# Nanobody substitutions against a Bacillaceae nucleotidyltransferase

The target is a nucleotidyltransferase from Bacillaceae.

Target sequence: MIIPKNVNDQIVEISQKSPCIKKVVLFGSRAYGDNKERSDIDLAVFAPEISQREWAKFIELIDESLETLLKIDLVLWETAPEKLKEEIKKCHYVLYEK

Starting nanobody sequence: QVQLVESGGGSVQAGGSLRLSCAASGNTSSLSNSGWFRQGPGKEREGVASILIPVGKAYYTDSVKGRFTISQDNAKNTIYLQMNSLKPEDTAMYFCAGTNALFHSIDNPAYYAYWGRGTQVTVSS

Co-folded model of the target and the binder:
């Protein structure tokens, strides 16, 4: 498991409780396998109908619920820059899909 | 396209305060996140604070919590960083950054599309 199992399970649980979330994928150094000890956990969230207010609530749930000292970075897929989208497409692991 | 221009930097004694401004021009309605980064002498650029626009939800790195406040004035297309209780280790070039992406990151410049040229803050002991 490229991320701790309990963190993976918590991401899945939060996503299931958040109706706008369709898919969550892991990308970045942890997906490539060249991560450093303290590398961020980089997540792309697919949620085409999410509002900014709902996005803020999802972020709060992640910040409050995940039991880890690692930094969690999130990006909303639908708004991500095209170069970042291409990076994610090349190498990712699906953590959650509705 | 968005252009960002910082102002308000300068020299101040430890314990003092400064307020940085970041004026945005161009297609500013597309900005969803804005924030401040800083780079001290011989150090890597680090995130300081970020804000979701227009909701106003703000996030801070631990070293500035309780001392710095990020805020917005959407009528002026301007983001502020109020810096109180300044310390010599806050000495750095401060950069405003912005993007139309919705994200949550403590310290990742890769998510920001637009950058200002920076304003220098120097805190003397």
């Amino acid at each position: 498991m490229i991320i701790p199992k309990n963190v993976n399970d918590q991401i899945v649980e939060i996503s299931q409780k958040s109706p706008c979330i369709k898919k969550v994928v892991l990308f970045g150094s942890r997906a490539y396998g060249d991560n450093k000890e303290r590398s961020d956990i980089d997540l792309a969230v697919f949620a085409p109908e999410i509002s900014q207010r709902e996005w803020a609530k999802f972020i709060e749930l992640i910040d409050e619920s995940l039991e880890t000292l690692l930094k969690i970075d999130l990006v909303l897929w639908e708004t991500a820059p095209e170069k970042l989208k291409e990076e994610i497409k090349k190498c990712h692991y699906v953590l959650y899909e509705k | 396209q968005v252009q960002l221009v910082e102002s308000g930097g300068g020299s101040v004694q430890a314990g003092g305060s400064l307020r940085l401004s970041c004026a945005a021009s161009g297609n500013t309605s597309s900005l969803s996140n804005s924030g401040w980064f800083r780079q001290g002498p011989g150090k890597e650029r680090e995130g300081v604070a970020s804000i979701l626009i227009p909701v106003g939800k703000a996030y801070y790195t631990d070293s500035v919590k309780g001392r710095f406040t990020i805020s917005q004035d959407n009528a002026k297309n301007t983001i502020y960083l109020q810096m109180n209780s300044l310390k010599p280790e806050d000495t750095a070039m401060y950069f405003c950054a912005g993007t139309n992406a919705l994200f949550h990151s403590i310290d990742n410049p890769a998510y920001y599309a637009y950058w200002g040229r920076g304003t220098q803050v120097t805190v003397s002991s």

Everything below, structures and effects alike, was computed by a structure prediction model; binding was never measured.

## Trial 1: Leu102 to Gly

Leu102 sits in the binder's CDR3 loop. In the starting model its side chain packed against the target's Gln52, Trp55 and Leu76, while its backbone hydrogen-bonded to the backbone of Leu76 and to Thr79. The substitution to Gly was predicted to be strongly deleterious, and the starting design was kept. The model no longer placed residue 102 with confidence. Glycine has no side chain to cover Trp55 and Leu76, which probably explains much of the loss.

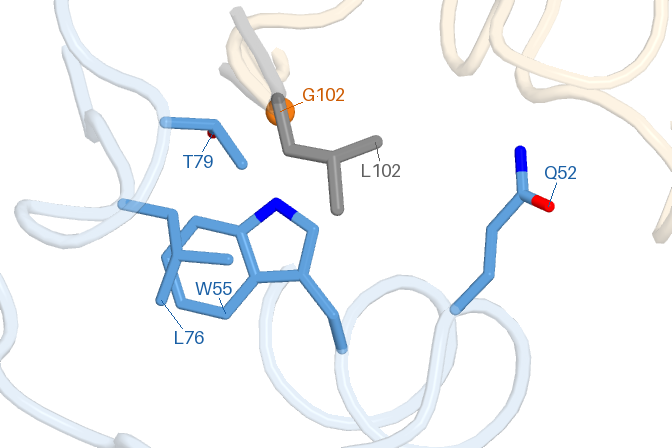
Leu102 to Gly, with the old side chain in gray, the new residue in orange and the target's Gln52, Trp55, Leu76 and Thr79 in blue. In every panel, a dashed line is a polar contact in that particular model; the text follows the consensus of the predictions, so the two can differ.

## Trial 2: Ile106 to Asp

Ile106, also in CDR3, made only light contact with the target's Lys71 and Asp73. Replacing it with Asp was predicted to be strongly deleterious, so the starting design remained the best design so far. No reliable placement emerged for Asp106. Repulsion between two acids, Asp106 and the target's Asp73, is a plausible cause, though Lys71 nearby could have offset it, and the contacts do not settle the matter.

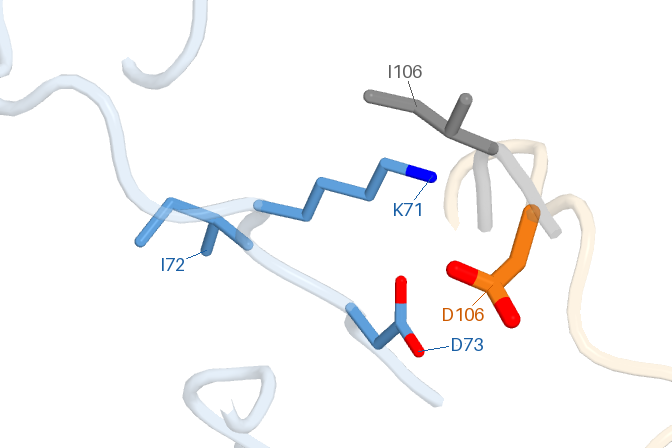
Ile106 to Asp, the variant laid onto the earlier design's pose, with the target's Lys71, Ile72 and Asp73.

## Trial 3: Ile53 to Gly, Val55 to Tyr and Asp107 to Ser

Two of these positions lie in CDR2. Ile53 and Val55 each made a backbone hydrogen bond to the target's Gln52, and Val55 also packed on it. Asp107, in CDR3, lightly touched Lys71. Together the three substitutions were predicted to be strongly deleterious and were not carried forward. Ser107 did gain a hydrogen bond to the target's Asp73, but Gly53 held no steady contact and Tyr55 only grazed Ala56. Binder residues Lys57 and Tyr59 also lost their contacts with Glu60 and Ile59. The likely reason is this broad loss of CDR2 contacts, which cannot be pinned on one substitution.

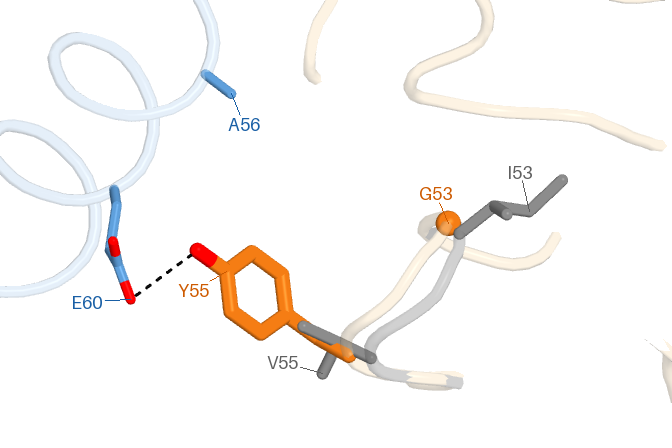
Ile53 to Gly and Val55 to Tyr, the old binder laid onto the new pose, with the target's Ala56 and Glu60.

## Trial 4: Ile53 to Thr, Lys57 to Gly and Ile106 to Val

In the best design so far, still the starting one, Ile53 held its backbone hydrogen bond to the target's Gln52, Lys57 in CDR2 formed a salt bridge with Glu60, and Ile106 lightly touched Lys71 and Asp73. The combination was predicted to be strongly deleterious and was dropped. None of the three new residues kept a steady contact, and the binder's Val55 and Tyr59 let go of Gln52 and Ile59. Glycine cannot replace lysine's charge beside Glu60, which may have contributed, but the trial does not separate the three effects.

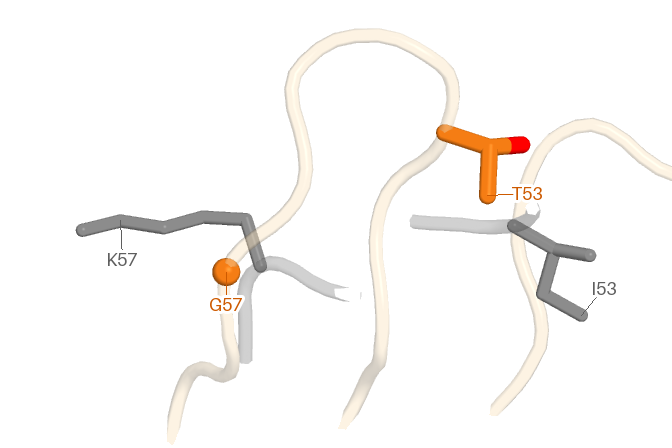
Lys57 to Gly and Ile53 to Thr, the old binder laid onto the new pose, with no target residue close enough to be drawn.

## Trial 5: Val55 to Glu

Val55 was next changed alone, from a small hydrophobic residue to a larger, negatively charged one. It had packed on the target's Gln52 and hydrogen-bonded to it through its backbone. The model called this strongly deleterious, and Val55 stayed. Glu55 had no steady contact, and Tyr111 in the binder's CDR3 no longer packed on Val75. The lost hold on Gln52 is the likeliest reason.

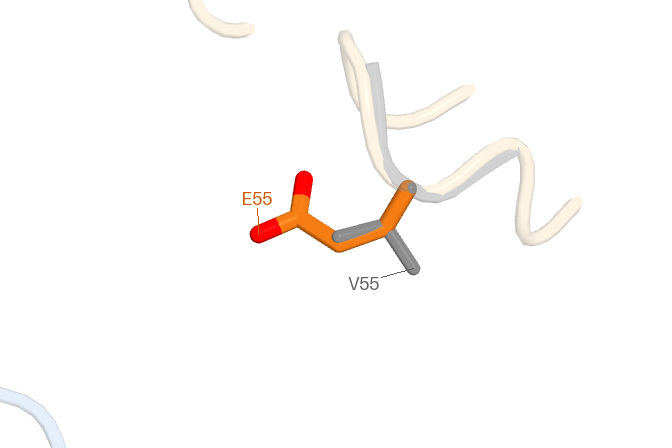
Val55 to Glu, the old binder laid onto the new pose, with no target residue close enough to be drawn.

## Trial 6: Tyr111 to Lys

Tyr111, in CDR3, packed across four target residues: Phe27, Asp73, Val75 and Leu84. Its replacement by Lys was predicted to be strongly deleterious, leaving the best design so far unchanged. Lys111 could not be placed with confidence. Lysine might welcome Asp73, but it lacks the aromatic ring that suited Phe27, Val75 and Leu84, and that loss probably mattered more.

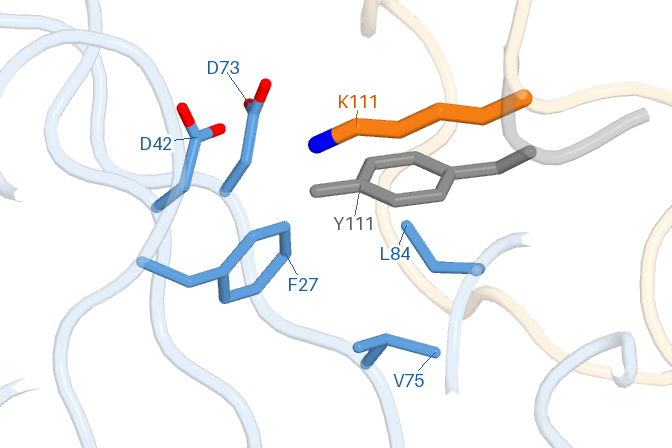
Tyr111 to Lys, the variant laid onto the earlier design's pose, with the target's Phe27, Asp42, Asp73, Val75 and Leu84.

## Trial 7: Ile53 to Phe

Here Ile53, with its backbone hydrogen bond to the target's Gln52, was exchanged for a bulkier aromatic residue. The prediction was again strongly deleterious, and Ile53 was retained. The model gave no trustworthy position for Phe53. Its extra size may not fit beside Gln52, although the contacts cannot confirm this.

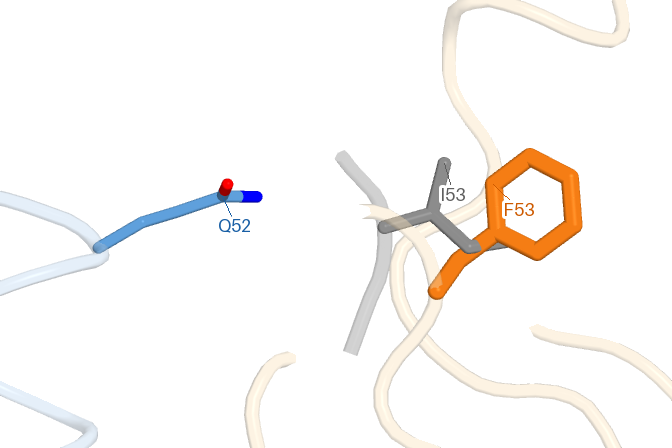
Ile53 to Phe, with the target's Gln52.

## Trial 8: Val55 to Asp

This substitution put a shorter acid at position 55, where Val had packed on and hydrogen-bonded to the target's Gln52. It was predicted to be deleterious, plainly though not drastically, and was not kept. Asp55 made no steady contact, and the binder's Lys57 lost its salt bridge with Glu60. As with Glu55, the loss of the Gln52 contacts is the probable cause.

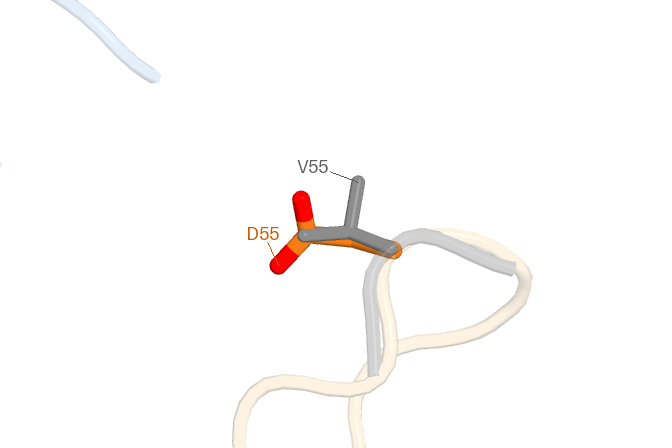
Val55 to Asp, the old binder laid onto the new pose, with no target residue close enough to be drawn.

## Trial 9: Asn108 to Lys

Asn108, in CDR3, only brushed the target's Asp42 and Asp73. Its substitution by Lys was predicted to be beneficial, and Lys108 was carried forward in a new best design so far. The new side chain formed salt bridges with Asp40, Asp42 and Asp73 and packed on Asp73, while the binder's Lys57 stopped packing on Glu60. A positive charge facing three acids is the natural explanation.

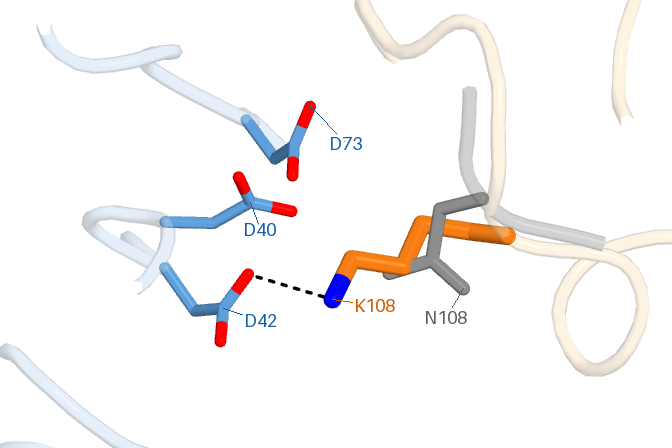
Asn108 to Lys, with the target's Asp40, Asp42 and Asp73.

## Trial 10: Phe103 to Ile

Phe103, in CDR3, packed on the target's Val75, part of a strand. Changing it to Ile, with Lys108 in place, was predicted to be beneficial, so Ile103 was also carried forward. Ile103 still packed on Val75, and its backbone gained a hydrogen bond to Trp55. Elsewhere, Tyr111 packed on Phe27 and hydrogen-bonded to Asp42. The smaller side chain perhaps allowed a closer fit while staying hydrophobic.

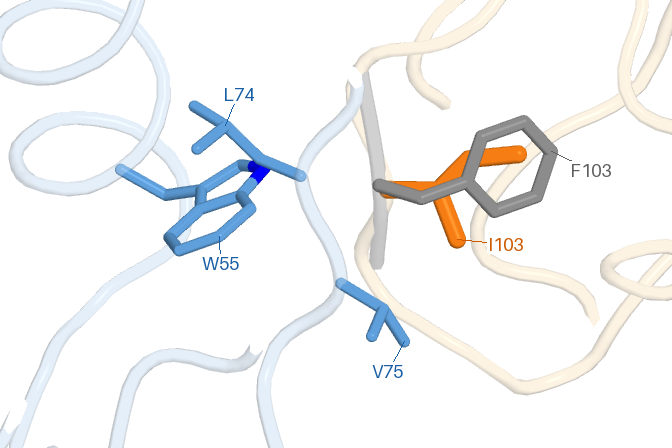
Phe103 to Ile, with the target's Trp55, Leu74 and Val75.

## Trial 11: His104 to Asn

His104 sits mid-CDR3. It packed on the target's Ile59, Asp63 and Leu74, hydrogen-bonded to Asp63, and paired backbone to backbone with Leu74. Asn in its place was predicted to be strongly deleterious, and His104 was kept. Asn104 held on to Ile59 and the Leu74 backbone, and its side chain gained hydrogen bonds to the backbone of Ile72 and Leu74. It lost Asp63, however, and neighbors Ala101, Ile103 and Ser105 each lost a target contact. The smaller Asn probably cannot serve both Asp63 and the strand.

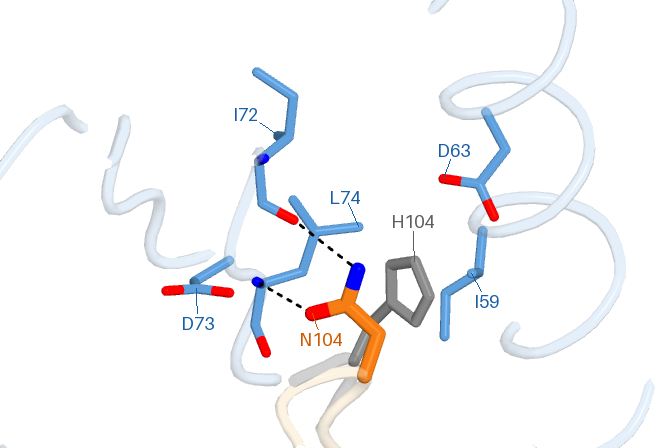
His104 to Asn, with the target's Ile59, Asp63, Ile72, Asp73 and Leu74.

## Trial 12: Tyr59 to His

Tyr59, at the edge of CDR2, packed on the target's Ile59. The change to His was predicted to be deleterious, and the best design so far stood. His59 had no steady contact with the target. Being smaller and more polar than tyrosine, histidine is likely a poorer partner for Ile59.

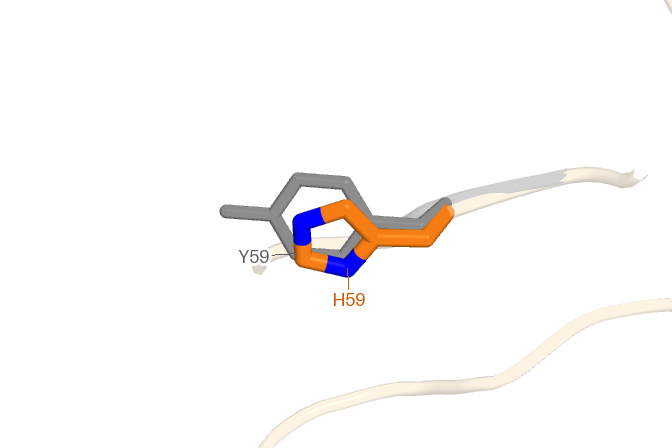
Tyr59 to His, the old binder laid onto the new pose, with no target residue close enough to be drawn.

## Trial 13: Val55 to Glu

The substitution from trial 5 was repeated, now alongside Lys108 and Ile103. Val55 packed on the target's Gln52 in this background. This time the change was predicted to be neutral, and Val55 was kept. The binder shifted on the target. Glu55 came near Asp63, an unfavorable pairing of like charges, and Leu52, Ile53 and Ala101 lost contacts, but Ser30 and Asn100 gained others with Gln52, Trp55 and Thr79. These gains may have balanced the losses.

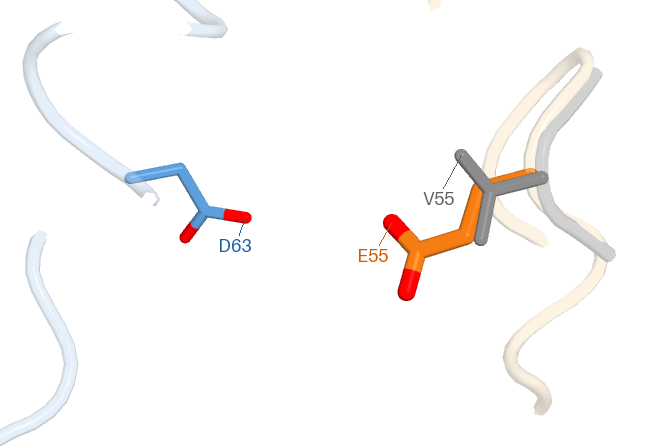
Val55 to Glu, the old binder laid onto the new pose, with the target's Asp63.

## Trial 14: Leu102 to Ile

Leu102 still packed on the target's Gln52, Trp55 and Leu76 and hydrogen-bonded through its backbone to Leu76 and Thr79. Ile, an equally hydrophobic residue with a different shape, was predicted to be deleterious, and Leu102 remained. The binder shifted, so that Ile102 packed on Ile59 and paired with the backbone of Leu74 instead of Leu76. Three CDR2 residues, Leu52, Ile53 and Val55, lost contacts with Gln52. Side-chain shape, rather than hydrophobicity alone, seems to matter here.

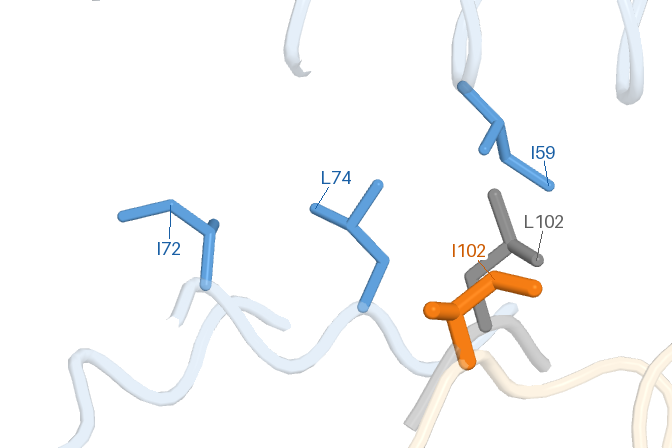
Leu102 to Ile, the old binder laid onto the new pose, with the target's Ile59, Ile72 and Leu74.

## Trial 15: Pro54 to Glu, Asn100 to Ser and Ala101 to Met

Pro54, in CDR2, barely reached the target's Gln52. In CDR3, Asn100 grazed Thr79 and Ala101 packed on it. The three substitutions together were predicted to be beneficial, and all were carried forward. Glu54 packed on Gln52 and bonded to it through its backbone, Met101 packed on Val75, Ala80 and Pro81, and Ser100 still only grazed Thr79. Tyr111 lost its packing on Phe27 and its hydrogen bond to Asp42. Methionine's longer hydrophobic side chain offers a likely part of the gain, but the trial does not isolate it.

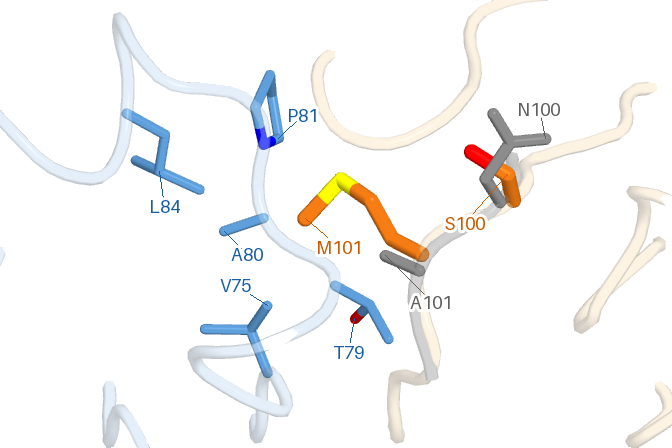
Ala101 to Met and Asn100 to Ser, with the target's Val75, Thr79, Ala80, Pro81 and Leu84.

## Trial 16: Leu52 to Ser, Leu102 to Glu and Ser105 to Gly

Leu52, in CDR2, packed on the target's Gln52, Trp55 and Ala56. Leu102 covered Gln52, Trp55 and Leu76, and Ser105 in CDR3 hydrogen-bonded to Asp73. This set was predicted to be strongly deleterious and was rejected. None of the new residues was placed with confidence. Swapping two hydrophobic leucines for polar or charged residues near Trp55 is the likely problem, though the shares are unknown.

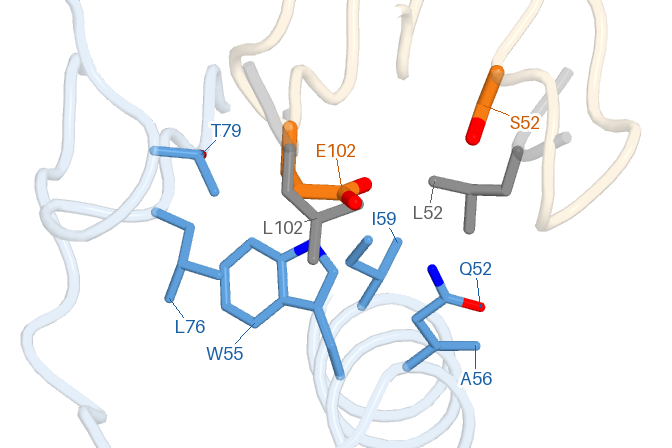
Leu102 to Glu and Leu52 to Ser, with the target's Gln52, Trp55, Ala56, Ile59, Leu76 and Thr79.

## Trial 17: Ile103 to Asp

Ile103 packed on the target's Val75 and bonded through its backbone to Trp55. Asp at this position was predicted to be strongly deleterious, and Ile103 was kept. Confidence in the placement was lost. A charged side chain is a poor match for hydrophobic Val75.

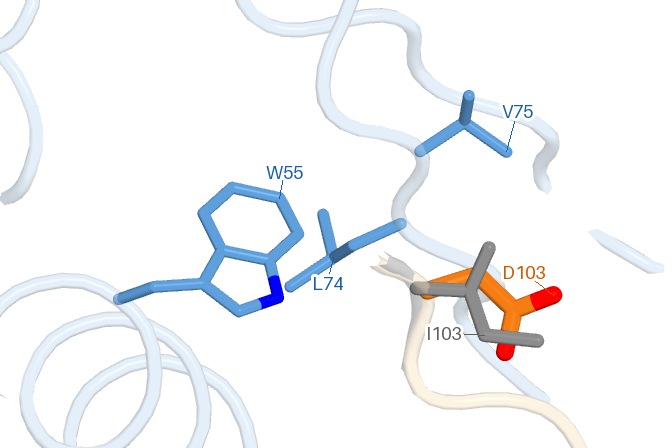
Ile103 to Asp, with the target's Trp55, Leu74 and Val75.

## Trial 18: Leu52 to Thr, Met101 to Ile and Tyr111 to Arg

Leu52 packed on the target's Gln52, Trp55 and Ala56, and Met101 on Val75, Ala80 and Pro81. Tyr111 now only lightly touched Phe27, Asp42, Val75 and Leu84. The combination was predicted to be strongly deleterious and was not adopted. No confident placement was obtained for any of the three. Less hydrophobic cover from Thr52 and Arg111 may be to blame, but the substitutions were not tested apart.

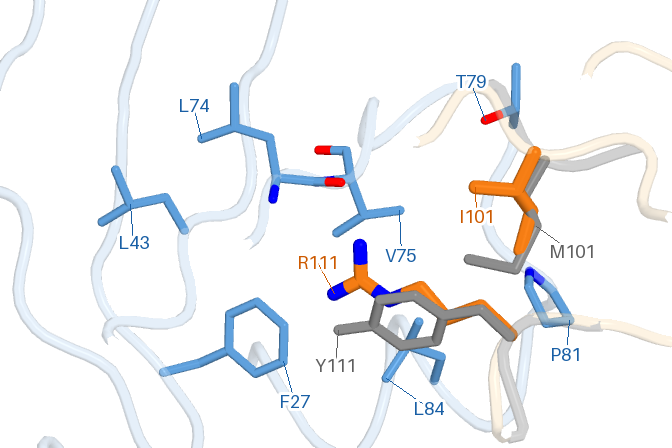
Met101 to Ile and Tyr111 to Arg, the variant laid onto the earlier design's pose, with the target's Phe27, Leu43, Leu74, Val75, Thr79, Pro81 and Leu84.

## The best design overall

The best design came from trial 15. It carries Pro54 to Glu, Asn100 to Ser, Ala101 to Met, Phe103 to Ile and Asn108 to Lys, and it was predicted to be a large improvement on the starting nanobody.

Final nanobody sequence: QVQLVESGGGSVQAGGSLRLSCAASGNTSSLSNSGWFRQGPGKEREGVASILIEVGKAYYTDSVKGRFTISQDNAKNTIYLQMNSLKPEDTAMYFCAGTSMLIHSIDKPAYYAYWGRGTQVTVSS

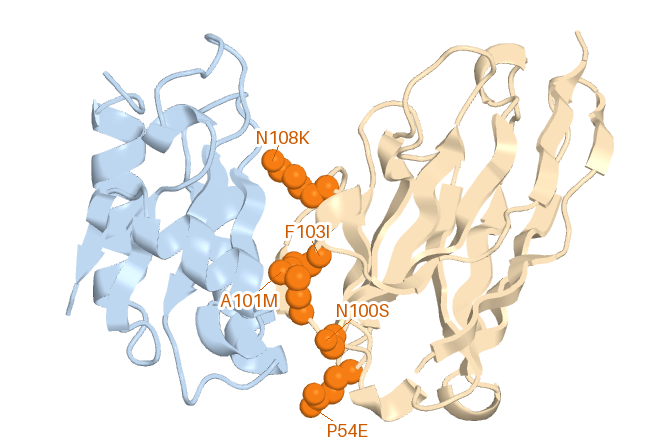
The whole final complex, with the target in pale blue, the binder in pale orange and the side chains that differ from the start shown as orange spheres.

## What this target wants from a binder

The predictions favor a CDR3 that lies along the target's strand from Ile72 to Leu76. Position 102 wants leucine: Gly and Ile each did worse alone, and Glu failed within a combination. Position 103 wants a hydrophobic side chain, with Ile preferred to Phe and Asp strongly disfavored. Position 104 wants histidine, which reaches both Asp63 and Leu74.

The target's acids, Asp40, Asp42 and Asp73, reward a positive charge at position 108. That preference is local: Lys at 111 was strongly disfavored in the starting design, and Arg there failed in a combination. Tyrosine remains the safer choice at 111, even though its final contacts are light. An acid at 106, near Asp73, is best avoided.

In CDR2, tyrosine at 59 suits Ile59 better than histidine does. Leucine at 52 covers Trp55 and Ala56, and its polar replacements failed, though only in combinations. Val55 is a sound default, since acids there ranged from neutral to strongly deleterious depending on the background. Ile53 is also best left alone: Phe failed by itself, and Gly and Thr failed in company. The Lys57 salt bridge with Glu60 seems dispensable, as the final interface lacks it. Glu54 and Met101 look promising, but they arrived together with Ser100, so their separate worth remains open.